The starting design is a 94-residue helical minibinder that sits against adenine phosphoribosyltransferase 1 from Euphyllophyta, using its first, third and fourth helices and nearby loops. Every structure and binding outcome described here is a computational prediction, not a measurement.

Target sequence: MASDGRVERIASSIRAIPNFPKPGILFQDITTLLLDPQAFRDTTDLFVERYKDKDITVVAGVEARGFIFGPPIALAIGAKFVPIRKPKKLPGEVISEEYSLEYGTDKIEMHVGAVQPNDRVLIVDDLIATGGTLCAAAKLIERVGAKVVECACVIELPELKGRDKLGDMPVFVLVQADESV

Starting binder: GLYLRLVQVLPEKDIDEKLKDQLLDAAEKFDNIYLEFREIGGEKVLKIAKEYKDKFRKLVFEALDTERPDVLKRTIKAMRKVVKEARKKVNKFQ

Computed backbone of the complex, before any changes:
């Protein structure tokens, strides 16, 4: 009776697809919860329930799947939605944060003024993979004087643990993948 | 393995399909070599296998953090070098 049945239903809606994208592959398609309207609603409701009382003023969605889950959350809690994208994809004036890679650099961007000083920001992504992009997003938000309250993800894949790069940034994961498959 | 994890995330990346294929090919080859290390077993062999896995996983992280073709091509080259070195090493134990 203590477990939330919605989380179990969401986890079960993520299906393995045999022979995709190539023969012999067993692909776990987390987008199948988008095809299940109840699972999609439950996912949104669980995030809304968690964040409605945390004074979130901005939901920042990381390209691309943060654009799916971020806006419904923002609408439900009365926050604005701010896209965070790789270069050359946002029109107009942007601010950016560069991050180092072993064999080069990359950066992420958001619109000038979209996040204001003293905003309380929820960063949304559907998957924590490496953490580099999320760390850069957090730095960019903090540079403008806003606070990153939490980073929220639908699912985490333990083999690609991005949390090491996130340091002590608070992270919430709705579903912890069991990677026995 | 790292191959299956790449399959999960690469469809969302705005990168050329040839580069995606090269990433997946390298990861599949590495996963197979890692399994060969595991089959041989033994504390010494498994320690070496872990060192190669950690090195390869770091390169996967680097590839997933960028969509720049020039950075990806250099990273793929490094991944392929790790695969070649790991293959030579596992062959010495077989």
């Amino acid at each position: 009776m203590a477990s939330d049945g919605r989380v179990e239903r969401i986890a079960s809606s993520i299906r393995a697809i045999p022979n995709f994208p190539k023969p012999g592959i067993l692909f776990q398609d987390i987008t199948t919860l988008l095809l299940d309207p109840q699972a999609f609603r439950d996912t949104t409701d669980l995030f809304v329930e968690r964040y409605k009382d945390k004074d979130i003023t901005v939901v920042a969605g990381v390209e691309a799947r943060g654009f799916i889950f971020g806006p419904p959350i923002a609408l439900a809690i009365g926050a604005k939605f701010v896209p965070i994208r790789k270069p050359k994809k946002l029109p107009g004036e942007v601010i950016s944060e560069e991050y180092s890679l072993e064999y080069g650099t990359d950066k992420i961007e958001m619109h000038v003024g979209a996040v204001q000083p003293n905003d309380r920001v929820l960063i949304v992504d559907d998957l924590i993979a490496t953490g580099g992009t999320l760390c850069a997003a957090a730095k960019l938000i903090e540079r403008v004087g806003a606070k990153v309250v939490e980073c929220a993800c639908v699912i985490e894949l333990p083999e690609l643990k991005g949390r090491d790069k996130l340091g002590d940034m608070p992270v919430f994961v709705l579903v912890q993948a069991d990677e026995s498959v | 393995g790292l191959y299956l994890r790449l399959v999960q995330v690469l469809p969302e990346k705005d990168i050329d399909e040839k580069l995606k294929d090269q990433l997946l090919d390298a990861a599949e080859k590495f996963d197979n070599i890692y399994l060969e290390f595991r089959e041989i077993g033994g504390e010494k062999v498994l320690k070496i296998a872990k060192e190669y896995k950690d090195k390869f996983r770091k390169l996967v992280f680097e590839a997933l953090d960028t969509e720049r073709p020039d950075v990806l091509k250099r990273t793929i080259k490094a991944m392929r070098k790790v695969v070649k070195e790991a293959r030579k090493k596992v062959n010495k134990f077989q």

The binder's first helix lies across target P21, I25 and F27 and reaches target L157, E159 and L160. Its third helix meets target L101, T130 and L160, the following loop contacts target D106, and the fourth helix rests on target Y103. Each candidate makes one or more swaps in the reference, the best binder so far, and is compared with it.

What happens when E12Q, E62R and V71L are made together? The candidate ranks lower, with no reliable bound pose. In the reference, binder E12 forms a salt bridge with target R65, binder E62 hydrogen-bonds to the backbone of target E102, and binder V71 touches target Y103 and G104. Reversing the charge at position 62 may be disruptive, but no single swap can be blamed.

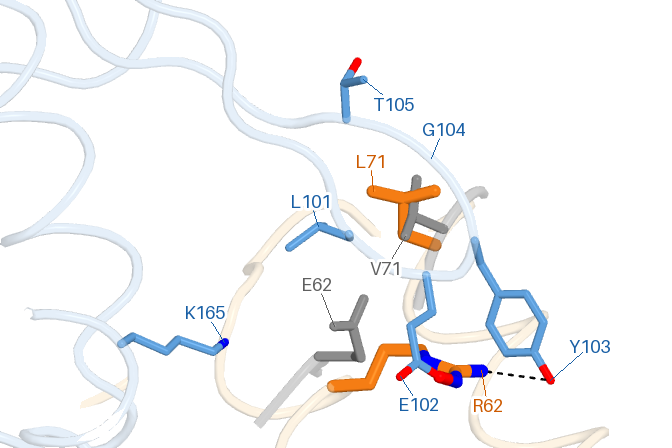
E62R and V71L near target L101, E102 and Y103, with old side chains gray, new ones orange and target residues blue. Each close-up shows one of several predicted models, with close polar atoms joined by dashes; the text goes by what most predictions agree on, which may be fewer bonds.

How does L59V, in the third helix, fare? It ranks about the same. Leucine only grazes target E102 and Y103, and the shorter valine still brushes Y103, suggesting that this side chain contributes little.

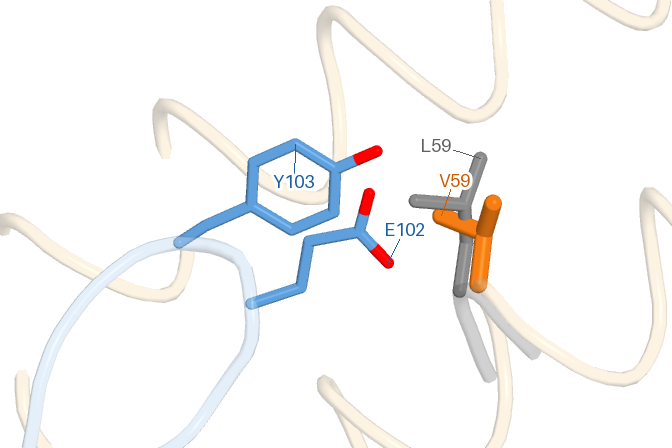
L59V beside target E102 and Y103.

What does D65L do at the end of that helix? The modelled interface deteriorates. The aspartate hydrogen-bonds to target T130, pairs with target K165 and makes a backbone hydrogen bond to target Y99. With leucine the binder cannot be placed confidently, plausibly because a hydrocarbon side chain cannot serve these polar partners.

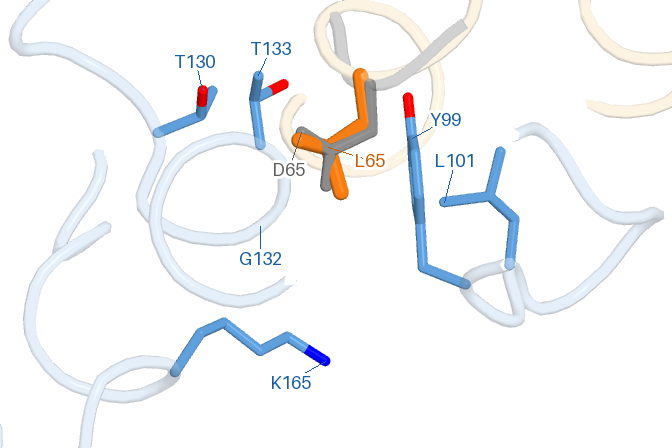
D65L among target Y99, T130 and K165.

Does R5M, in the first helix, change the ranking? Not appreciably. Arginine lies against target L157, E159 and L160 and forms a salt bridge with target E179, while methionine keeps only the L160 contact. The positive charge therefore appears dispensable.

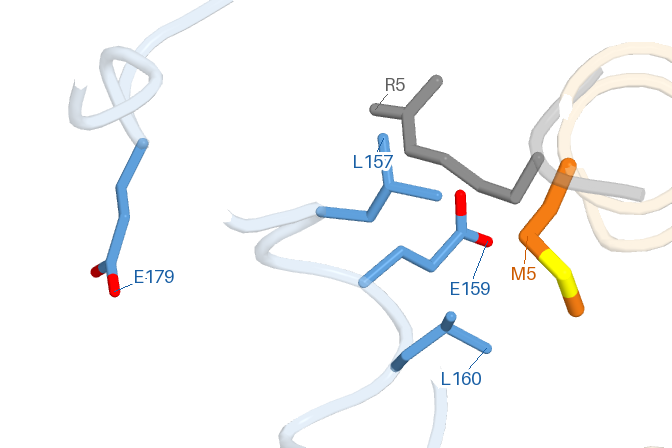
R5M facing target L157, E159, L160 and E179.

What follows from V7G, in the same helix? The modelled interface improves, and this candidate becomes the reference. Valine presses on target P21 and I25, which glycine hardly reaches. However, binder P11 now settles against target F20 and P21, and binder Y3 hydrogen-bonds to the backbone of target P23. Glycine usually destabilizes helices, but removing bulk here may let the neighbors fit better.

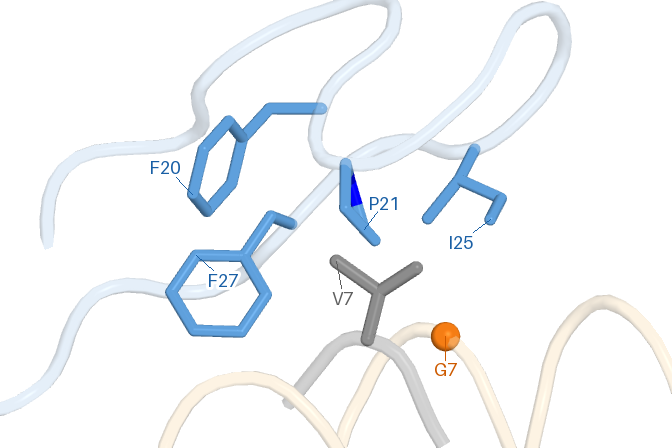
V7G beside target F20, P21, I25 and F27.

Where does R74N, in the fourth helix, rank? About level with the reference. Asparagine still touches target Y103 but lacks arginine's hydrogen bond to that residue's backbone, so the bond seems to matter little.

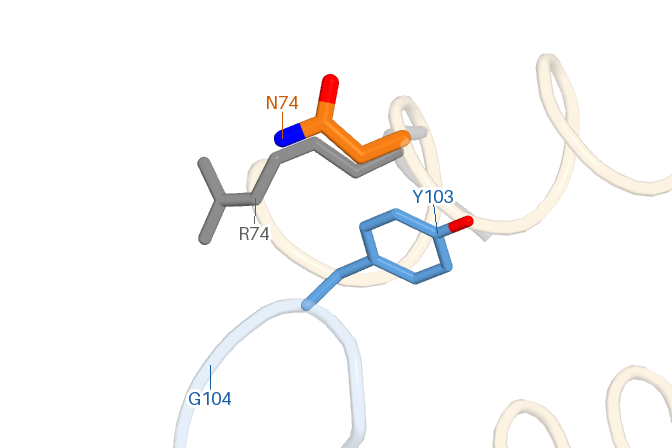
R74N next to target Y103 and G104.

What about Y3E, E62L and R68A combined? This candidate ranks far lower and has no dependable pose. In the reference, binder Y3, E62 and R68 hydrogen-bond to the target backbone at P23, E102 and T105, respectively. Disturbing three attachment points at once probably explains the fall, though their shares cannot be separated.

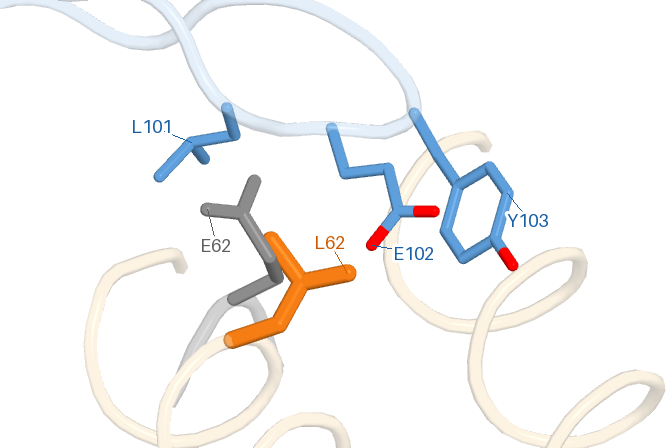
E62L against target L101, E102 and Y103.

How does Y3K do alone? It is expected to hurt, and the binder's placement becomes uncertain. Besides its hydrogen bond, tyrosine lies against target K22 and I25. Lysine lacks the broad ring and may be repelled by target K22, although the loss of the ring is what it shares with the earlier glutamate.

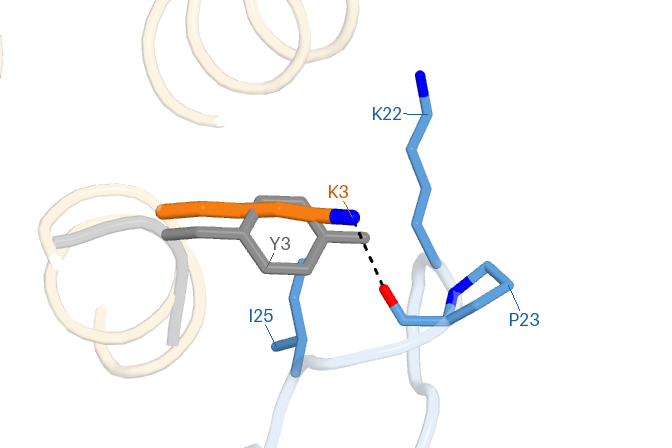
Y3K near target K22, P23 and I25.

What is the effect of R74K? The ranking is essentially unchanged. Like asparagine, lysine keeps the contact with target Y103 and gives up the hydrogen bond, again suggesting a tolerant position.

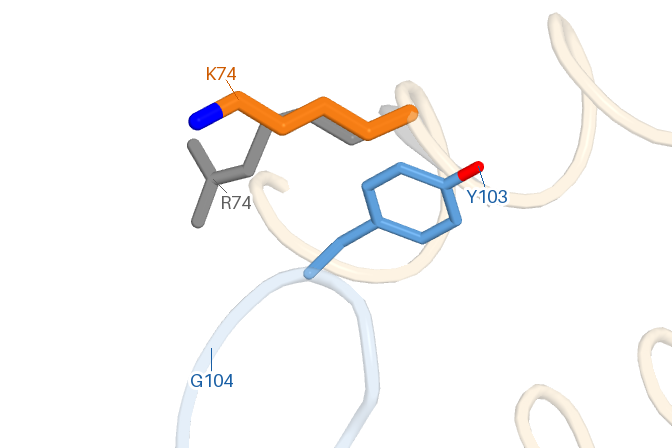
R74K alongside target Y103 and G104.

What does F61N do in the third helix? The modelled interface improves greatly, and the swap joins V7G in the reference. Phenylalanine rests on target T130 and L160. Asparagine keeps the T130 contact and hydrogen-bonds to the L160 backbone, while binder K53 gains a salt bridge with target E159. A small amide that can satisfy the backbone seems to suit this spot better than a bulky ring, even though binder D65 loses its pairing with target K165.

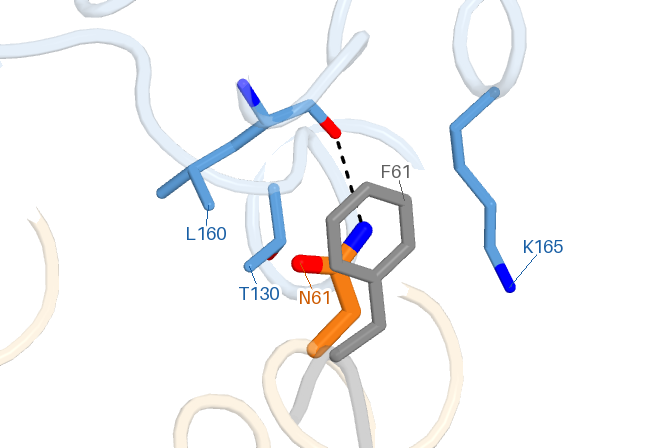
F61N among target T130, L160 and K165.

How does R5F compare? It ranks lower. Phenylalanine keeps contact with target L157, E159 and L160 and adds A129, but loses arginine's current salt bridge to target E159 and hydrogen bond to target V181. Binder N61 also loses its bond to the target L160 backbone. Since uncharged methionine is tolerated, the rigid ring is a likelier cause than the missing charge.

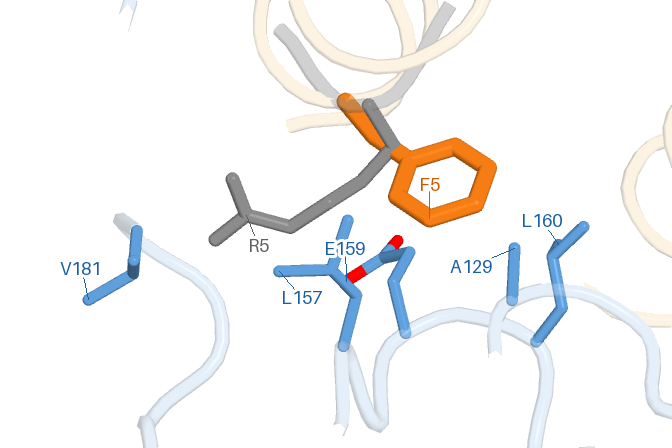
R5F with target A129, L157, E159, L160 and V181.

What if the acidic side chains change length, through E62D, D65E and E67D? The candidate ranks about the same and is not kept. Binder D62 retains the bond to the target E102 backbone but sits near that residue's like charge. Binder E65 keeps its bond to target T130 and reaches target G132 and K165, while binder D67 pairs with target K86. The added salt bridges bring no net predicted gain.

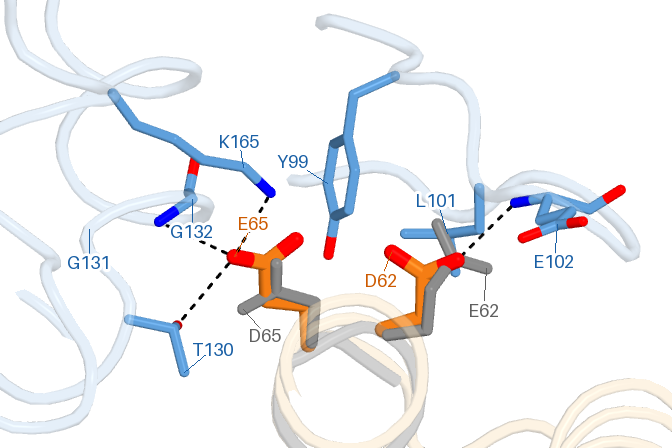
D65E and E62D near target Y99, E102, T130 and K165.

How does L4N, in the first helix, turn out? It ranks higher and enters the reference. Both side chains touch target I25. Elsewhere, binder L2 gains contact with target E159, while some packing against target R65 and D106 is lost. These contacts do not clearly explain the gain.

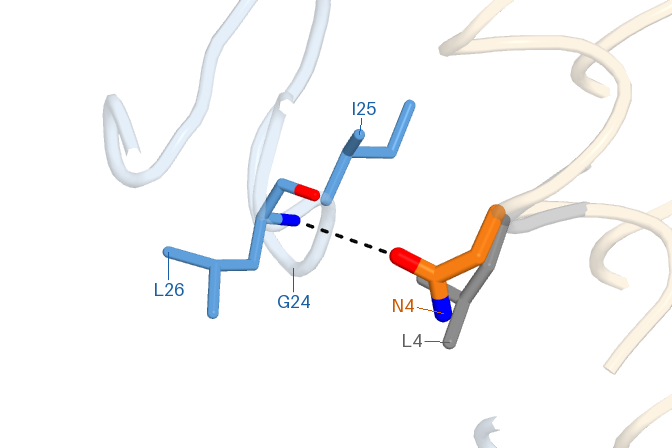
L4N beside target G24, I25 and L26.

And L2Y, near the start of that helix? The modelled interface deteriorates sharply. Leucine touches target E159, whereas tyrosine lies against target L160. The larger ring may shift the helix, but other contacts are gained, and the size of the drop remains unexplained.

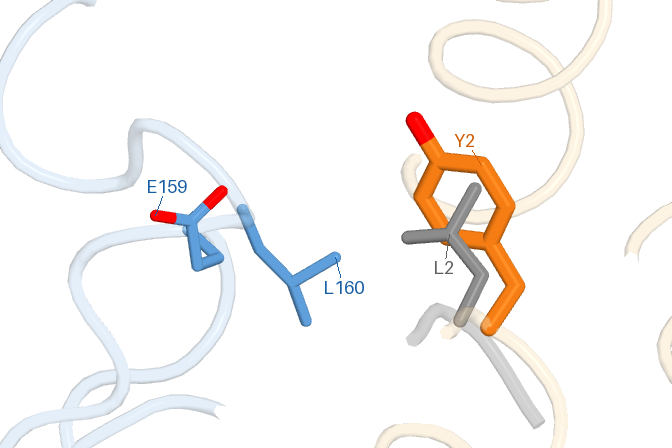
L2Y next to target E159 and L160.

What comes of combining R5A, E12Q and R74K? The set is expected to help, and all three swaps are carried forward. Binder A5 still touches target E159 and L160, without a salt bridge. Binder Q12 trades the salt bridge with target R65 for a hydrogen bond and removes a negative charge near target D126, while binder K74 stays on target Y103. Less crowding or less repulsion could be responsible, but only R74K has been tried alone, with no clear effect.

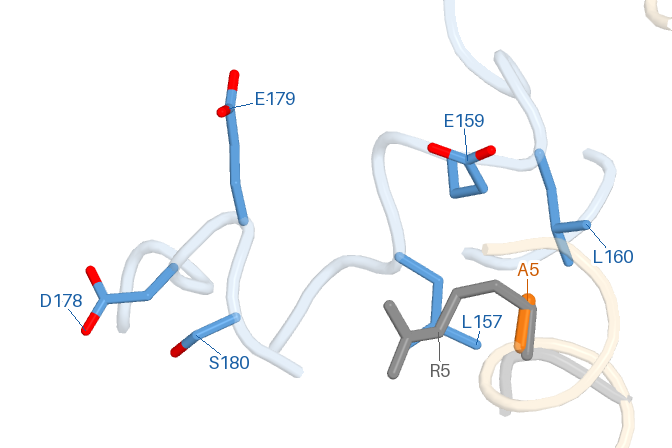
R5A facing target L157, E159 and L160.

How does T66K fare in the loop after the third helix? It ranks lower. Threonine touches target L101 and hydrogen-bonds to target D106. Lysine, despite its charge, lies against target Y103 and G104 instead of pairing with D106. Binder E62 and D65 also lose their hydrogen bonds to target E102 and Y99, so the short threonine may help position this whole stretch.

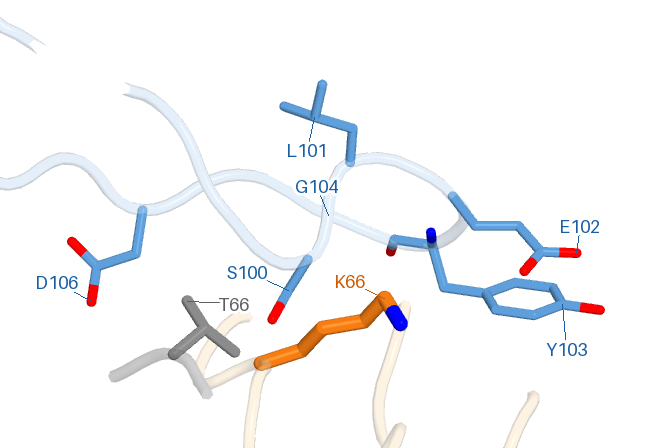
T66K among target L101, Y103, G104 and D106.

What does the neighboring swap E67L do? It is expected to hurt. Glutamate forms a salt bridge with target K86. Leucine still touches that lysine and adds packing and a backbone hydrogen bond with target D106, which apparently cannot make up for the charge. Binder Q12 also loses its bond to target R65.

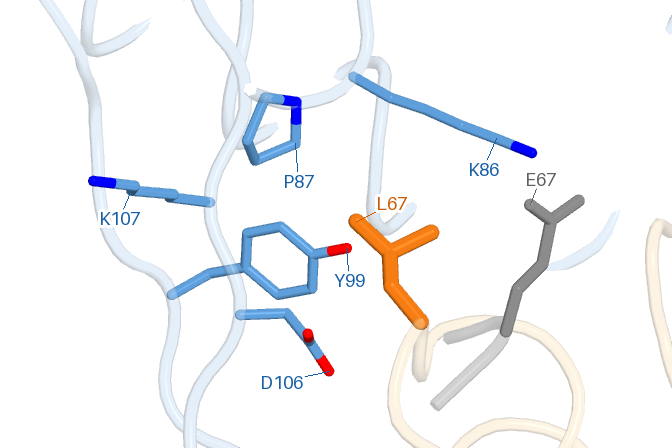
E67L near target K86 and D106.

Where does L64R, in the third helix, rank? Far lower. Both side chains touch target T130, and arginine adds a hydrogen bond to the target I128 backbone, but binder E67 loses its hold on target K86. Fitting a long, charged side chain here may cost more than the new bond returns.

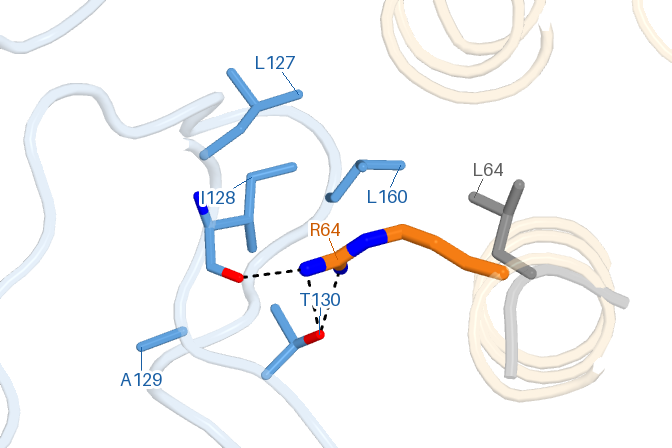
L64R beside target I128, A129 and T130.

The best design overall carries L4N, R5A, V7G, E12Q, F61N and R74K. It ranks far higher than the start, and its interface is predicted with confidence.

Final binder: GLYNALGQVLPQKDIDEKLKDQLLDAAEKFDNIYLEFREIGGEKVLKIAKEYKDKFRKLVNEALDTERPDVLKKTIKAMRKVVKEARKKVNKFQ

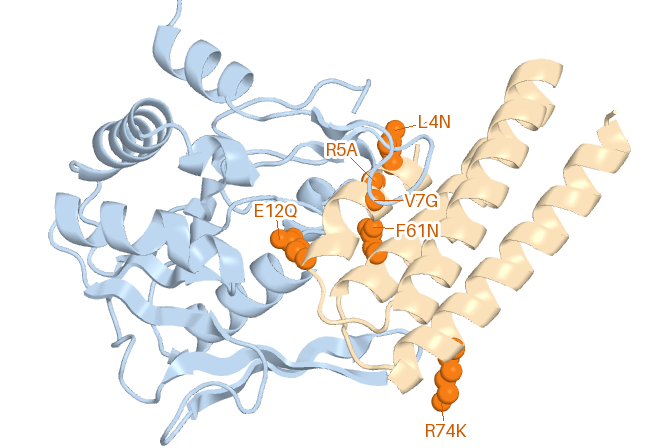
The final complex, with the target pale blue, the binder pale orange and side chains that differ from the start as orange spheres.

In the binder's first helix, the predictions favor tyrosine at position 3 against the target's P23 to I25 loop, with little bulk nearby: glycine at 7, asparagine at 4, and leucine over tyrosine at 2. In the final model, binder N4 and Q8 hydrogen-bond to the target backbone at L26, and binder P11 rests on target F20, P21 and F27. Alanine at 5 and glutamine at 12 are supported only as part of a combination.

In the binder's third helix and the following loop, they favor a small amide at 61 for the target L160 backbone, leucine at 64 against target T130, and threonine at 66 for target D106. Acidic side chains fit at 65 and 67, and probably at 62, which is never varied alone. The fourth helix covers target Y103, with arginine, lysine or asparagine all acceptable at binder position 74. The predictions argue against aromatic rings at binder positions 2, 5 and 61, long positive side chains at 3, 64 and 66, and leucine in place of the acids at 65 and 67.